Designing a nanobody against a bacterial HPt domain-containing protein

The target is a bacterial protein containing an HPt (histidine phosphotransfer) domain. The site is mostly helical, with a few loop residues, and mixes hydrophobic, polar and charged side chains.

Target sequence: MSELLKQKLKENGADVEGTLHRFMNNDALFLKFILKFKDDQNYAILKKHLDEKNYEEAFKAAHTLKGVSANLGLNPIFDRASAVTELLRGKDASEVDAAKVEEEKNALEAAYKLFIQIIEENA

Starting nanobody sequence: QLQLVESGGGLVQAGGSLRLSCTASGSALDMGWFRQGPGKEREFVAVIYPVFDFAYYVDSVKGRFTISRDNAKNTLYLQMNSLKSEDTAVYYCAARTLSNVNHWYWGKGTRVTVSS

Numbering is sequential along each chain and follows no antibody scheme. The target site includes R22, F23, L29, F33, V68, N71 and L72 in helices, and D15, M24 and N26 in loops. Nothing was measured in a laboratory: every structure and outcome is a computed prediction. Each mutant is made from and compared with the current lead, the best design so far.

1. What does F52G do to the starting nanobody? Result: It brings a large predicted loss. Binder F52 lies against target F33, K36 and D40, and with glycine there the complex cannot be modelled reliably. Glycine removes the ring and loosens the backbone, and either could contribute. The starting design remains the current lead.

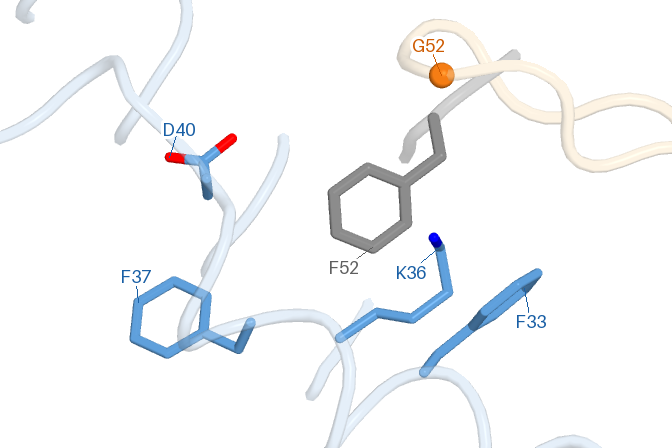
F52G on the earlier pose near target F33, K36, F37 and D40, with the old side chain gray, the new one orange and target residues blue. Throughout, dashed lines are the polar contacts of just the one model drawn; the discussion ignores those that don't recur across predictions.

2. How does N102E fare? Result: It is disfavored by the calculation and is dropped. Binder N102 hydrogen-bonds to target R22. Glutamate might seem a natural partner for arginine, but it ends up near target D15, which probably repels it. A new charge has to suit all its neighbors.

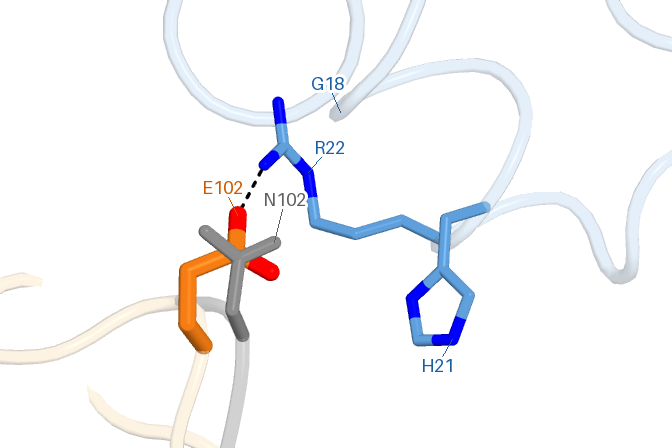
N102E beside target G18, H21 and R22.

3. What follows from Y56T? Result: Predicted binding is greatly reduced, and the mutant is set aside. Binder Y56 rests on target M24 and L29 and hydrogen-bonds to N26, whereas threonine retains only the contact with target L29. Although it also has a hydroxyl, threonine seems too short to span this patch.

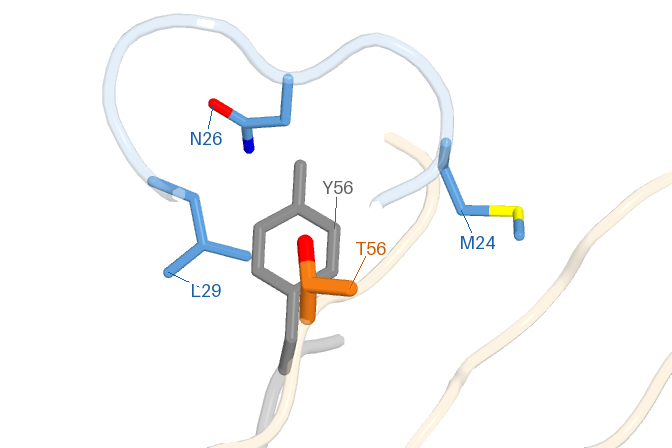
Y56T with target M24, N26 and L29.

4. What is the effect of the charge reversal R96D? Result: It is computed to be favorable. Binder R96 lies along target R22 and hydrogen-bonds to its backbone, while aspartate only grazes it. Elsewhere, binder F34 and V47 gain contact with target M24. Binder V51 replaces binder L29 against target G67, but loses target L72 and a backbone hydrogen bond to N71. The gain may reflect this rearrangement or the removal of a positive charge beside R22. This mutant becomes the current lead.

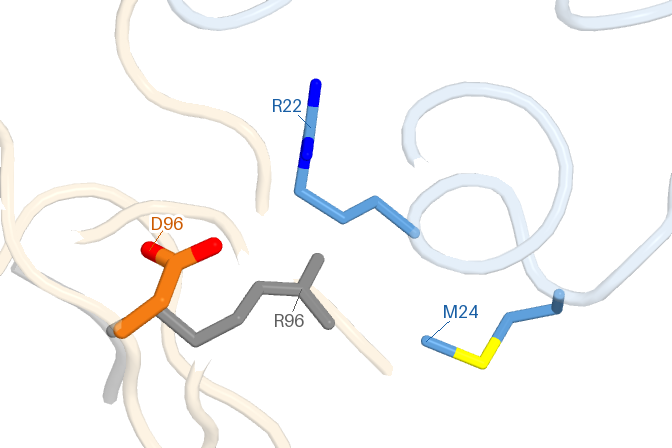
R96D near target R22 and M24.

5. How do Y49V and F52W perform together? Result: They are predicted to destabilize the complex severely, and neither is kept. In the current lead, binder Y49 touches target F23 and hydrogen-bonds to the R22 backbone, while binder F52 now sits among target F23, F33, N71 and L72. The mutant has no dependable placement. Valine cannot make tyrosine's hydrogen bond and tryptophan may be too bulky, but their effects cannot be separated.

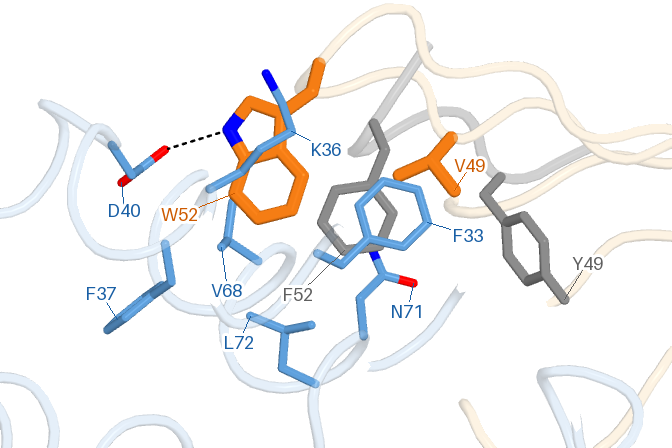
F52W and Y49V, with target residues including F33, V68, N71 and L72.

6. What about V47M with F52E? Result: The pair is strongly disfavored by the calculation and is discarded. Beforehand, binder V47 touches target M24 and binder F52 occupies the largely hydrophobic patch around target F33. Afterward, the binding geometry is uncertain. Burying a carboxylate in that patch would probably be costly, though the longer methionine may also interfere.

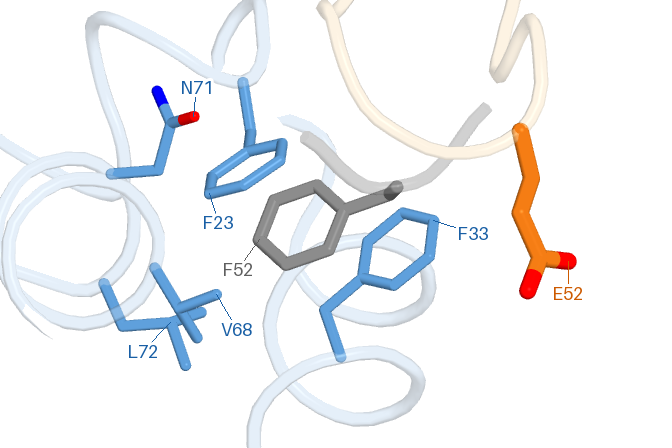
F52E overlaid on the earlier pose, with target F23, F33, V68, N71 and L72.

7. What happens when F54Q is combined with V101E? Result: There is a large predicted loss, so the current lead stands. Binder F54 contacts target L29 and F33, whereas glutamine merely brushes F33 and K36. Binder V101 meets target R22 and A70, whereas glutamate hardly reaches R22. Binder W104 gains target R22, but binder F52 loses target F23 and binder Y56 loses its packing against target M24 and N26. Poorer nonpolar packing is a plausible cause, with neither mutation tested alone.

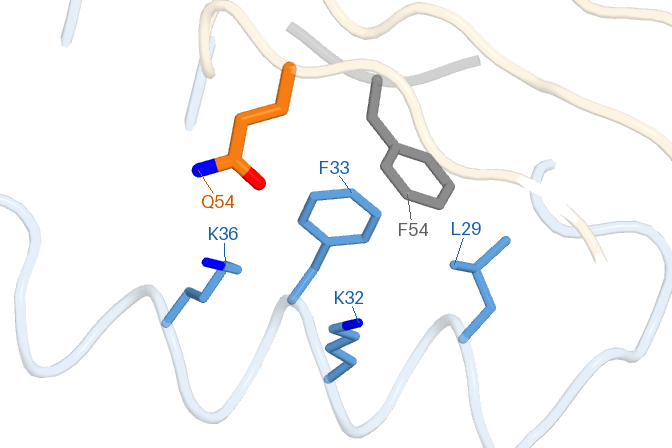
F54Q beside target L29, K32, F33 and K36.

8. How does F52N compare with the current lead? Result: It is computed to be highly unfavorable and is not retained. The binder's phenyl ring contacts target F23, F33, N71 and L72, while the asparagine mutant yields no trustworthy arrangement. A small polar amide is presumably a poor filler for this mostly nonpolar patch.

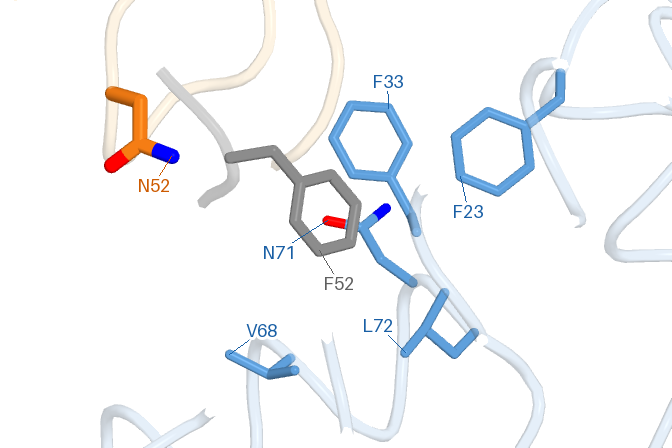
F52N on the earlier pose, among target F23, F33, V68, N71 and L72.

9. What do D30T and Y56N do together? Result: Predicted binding is sharply reduced, and both are dropped. Binder D30 hydrogen-bonds to target N71, and binder Y56 covers target M24, N26 and L29. The mutant cannot be placed with confidence. The loss resembles that from shortening Y56 to threonine, but D30T may share the responsibility.

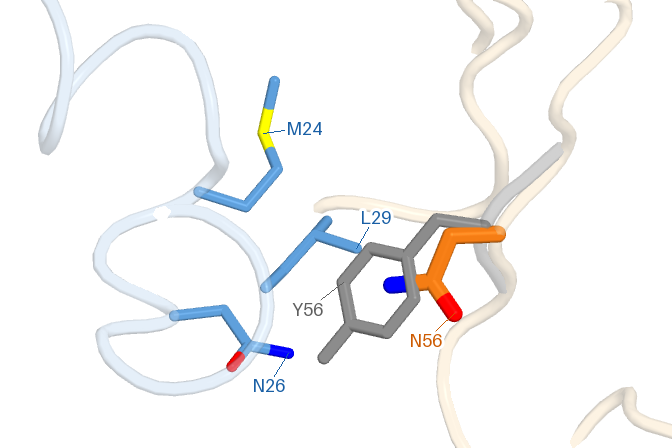
Y56N superimposed on the earlier pose, with target M24, N26 and L29.

10. What is the effect of D30N? Result: It is strongly favored by the calculation. Both aspartate and asparagine hydrogen-bond to target N71, so that contact does not explain the difference. One possibility is that a neutral amide keeps the bond while avoiding the cost of stripping water from a charge. The current lead now carries D30N and R96D.

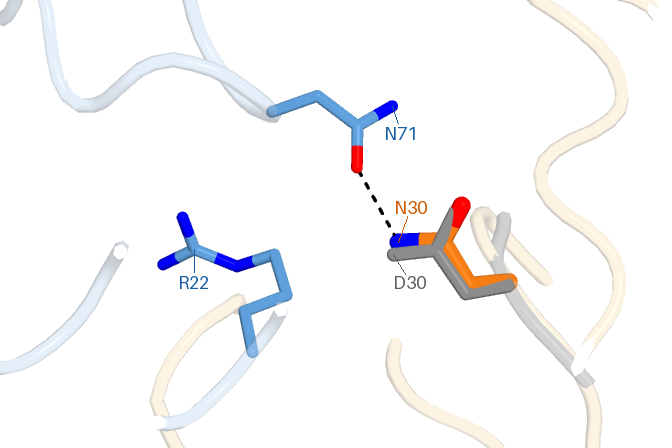
D30N with target R22 and N71.

11. How does N30H fare at the same position? Result: The predicted loss is large, and asparagine stays. Binder N30 hydrogen-bonds to target N71, while histidine leaves the complex without a reliable model. Histidine can form hydrogen bonds too, but its larger ring may not fit the geometry here.

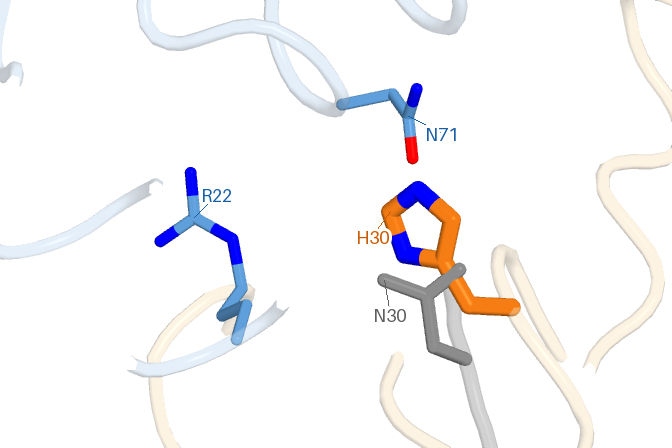
N30H near target R22 and N71.

12. What does V51A change? Result: Predicted binding is essentially unchanged. Binder V51 touches target G67 and V68. Alanine keeps only V68, and binder L98 also loses contact with target K66. Valine's extra methyl groups therefore seem to contribute little. With no clear gain, the current lead keeps V51.

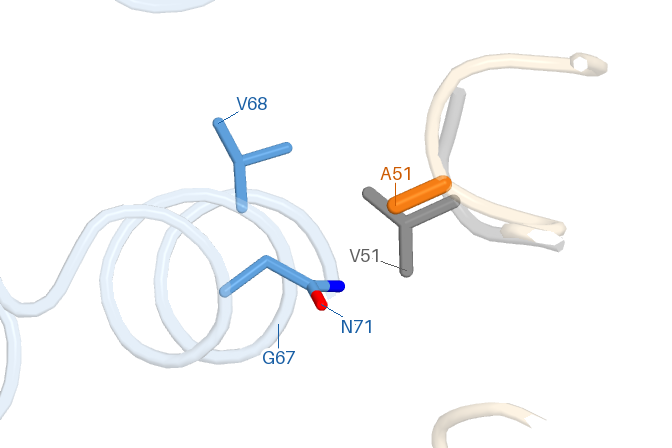
V51A beside target G67, V68 and N71.

13. What comes of pairing N30W with Y56S? Result: The mutant is predicted to destabilize the complex greatly and is set aside. It replaces the binder side chains that hydrogen-bond to target N71 and N26, and no credible binding arrangement emerges. Crowding at position 30 and lost aromatic contact at 56 would each fit earlier mutants, but this pair cannot distinguish them.

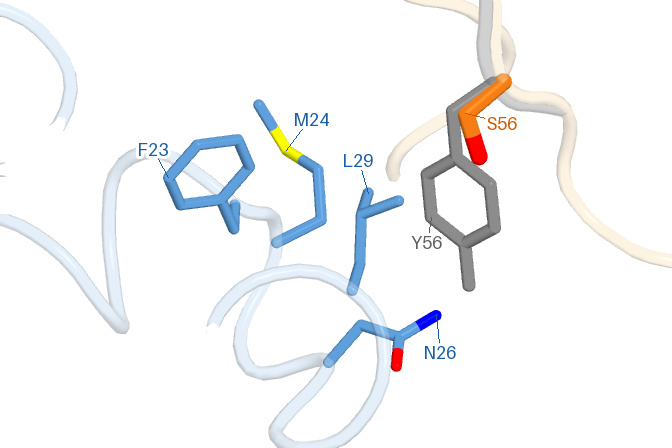
Y56S laid over the earlier pose, with target F23, M24, N26 and L29.

14. How does F52N behave now that the binder carries N30? Result: It is again strongly disfavored by the calculation, so F52 stays. The ring still lies against target F23, F33, N71 and L72, and the mutant's placement is again uncertain. The gain at binder position 30 apparently cannot make up for losing this packing.

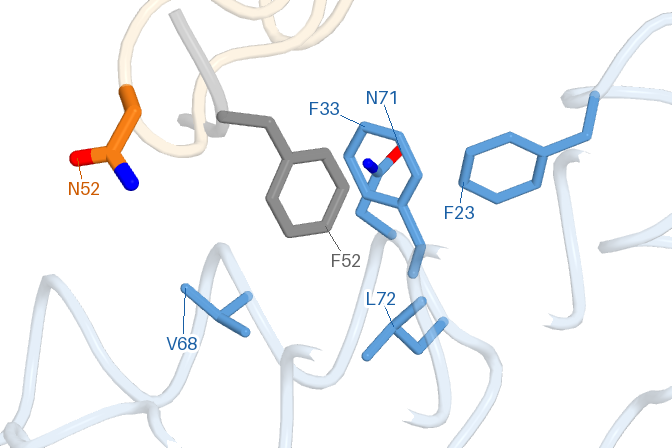
F52N set on the earlier pose, beside target F23, F33, V68, N71 and L72.

15. What does the larger side chain of V101W do? Result: It is computed to be unfavorable and is not kept. Binder V101 touches target R22 in the current lead, and tryptophan reaches A70 and F78 as well. These contacts do not explain the loss, although fitting the large ring may introduce strain. Touching more of the target is no guarantee of a predicted gain.

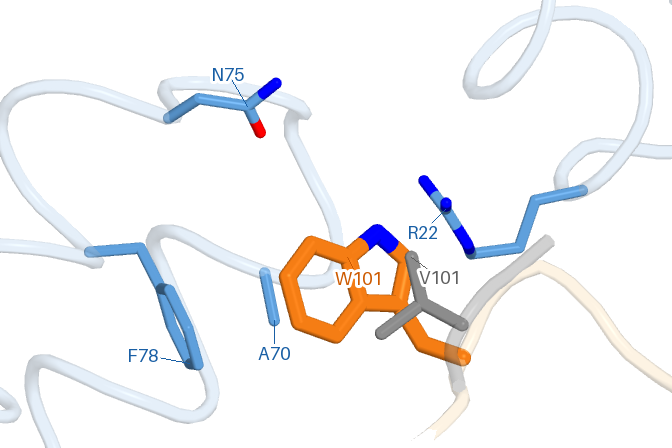
V101W with target R22, A70, N75 and F78.

16. How does P50I fare together with the reversion D96R? Result: The pair is predicted to stabilize the complex. Neither proline nor isoleucine at binder position 50 contacts the target consistently. Binder D96, which by now forms a salt bridge with target R22, gives way to an arginine that lies along R22 and hydrogen-bonds to its backbone. Binder L29 gains target G67 and A70, binder F52 trades target F23 for V68, and binder F34 and V47 leave target M24. Replacing proline may let the loop settle differently, but neither mutation can be credited alone. The new current lead carries D30N and P50I, with R96 restored.

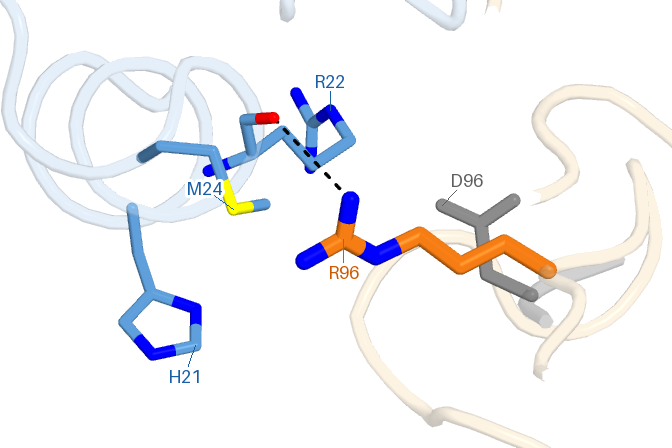
D96R near target H21, R22 and M24.

17. What is the outcome of N30I with R96G? Result: Predicted binding is greatly reduced, and the current lead stands. Binder I30 touches target F33 instead of hydrogen-bonding to N71, and G96 loses arginine's hold on target R22. Binder L29 and Y56 also lose packing against target A70 and N26 respectively, and binder N102 loses its hydrogen bond to target D15. Either mutation, or both, could be unsettling the wider interface.

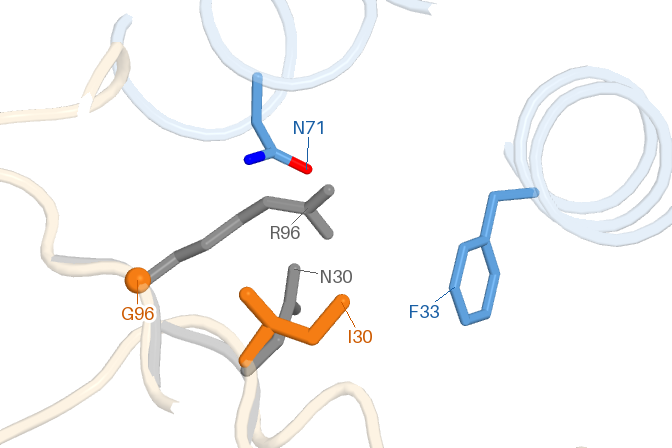
R96G and N30I, with the old binder laid onto the new pose beside target F33 and N71.

18. What does L98Y do? Result: It is computed to be about neutral, and the current lead keeps leucine. Binder L98 contacts target K66, and tyrosine adds G67. Binder F34 also gains target M24, and binder V51 gains target T64. The position seems to have room for a ring without benefiting from it.

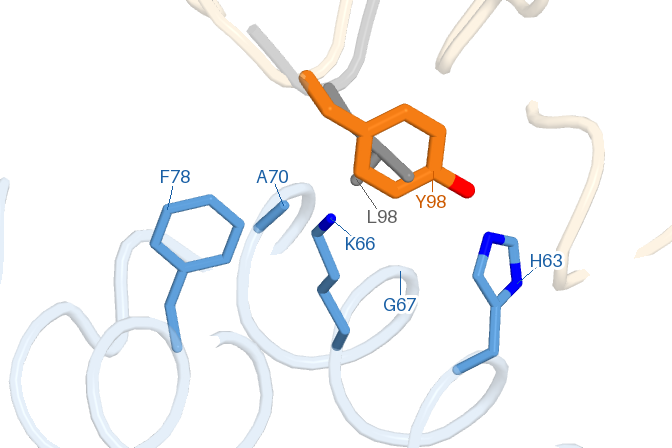
L98Y with target H63, K66, G67, A70 and F78.

The best design overall is mutant 16, which differs from the start by D30N and P50I. Its predicted binding is greatly improved over the starting nanobody, and its interface is modelled with confidence.

Final sequence: QLQLVESGGGLVQAGGSLRLSCTASGSALNMGWFRQGPGKEREFVAVIYIVFDFAYYVDSVKGRFTISRDNAKNTLYLQMNSLKSEDTAVYYCAARTLSNVNHWYWGKGTRVTVSS

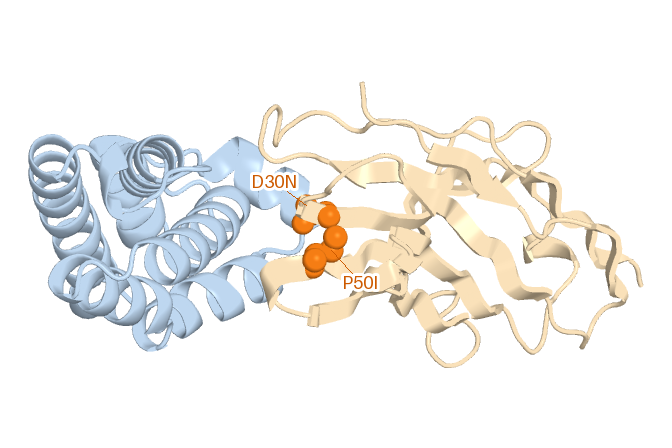
The whole final complex, with the target pale blue, the binder pale orange and the side chains that differ from the start as orange spheres.

What does this target want from a binder? The predictions favor aromatic packing supported by well-placed hydrogen bonds. The clearest preferences are phenylalanine at binder position 52 against target F33, V68, N71 and L72, tyrosine at 56 across target M24, N26 and L29, and a compact, neutral asparagine at 30 bonded to target N71. Binder Y49 and F54 extend the aromatic surface, though the evidence for them comes only from paired mutations.

Around target R22, the predictions favor binder V101 over tryptophan, and N102, which finally bonds to both target D15 and R22, over glutamate. Binder position 96 may depend on context: aspartate is favored in the starting design, yet the best design has arginine alongside I50. Positions 51 and 98 tolerate alanine and tyrosine respectively. The calculations argue against small or polar replacements for F52, shortening Y56, bulk or negative charge at 30, and an acidic side chain close to target D15.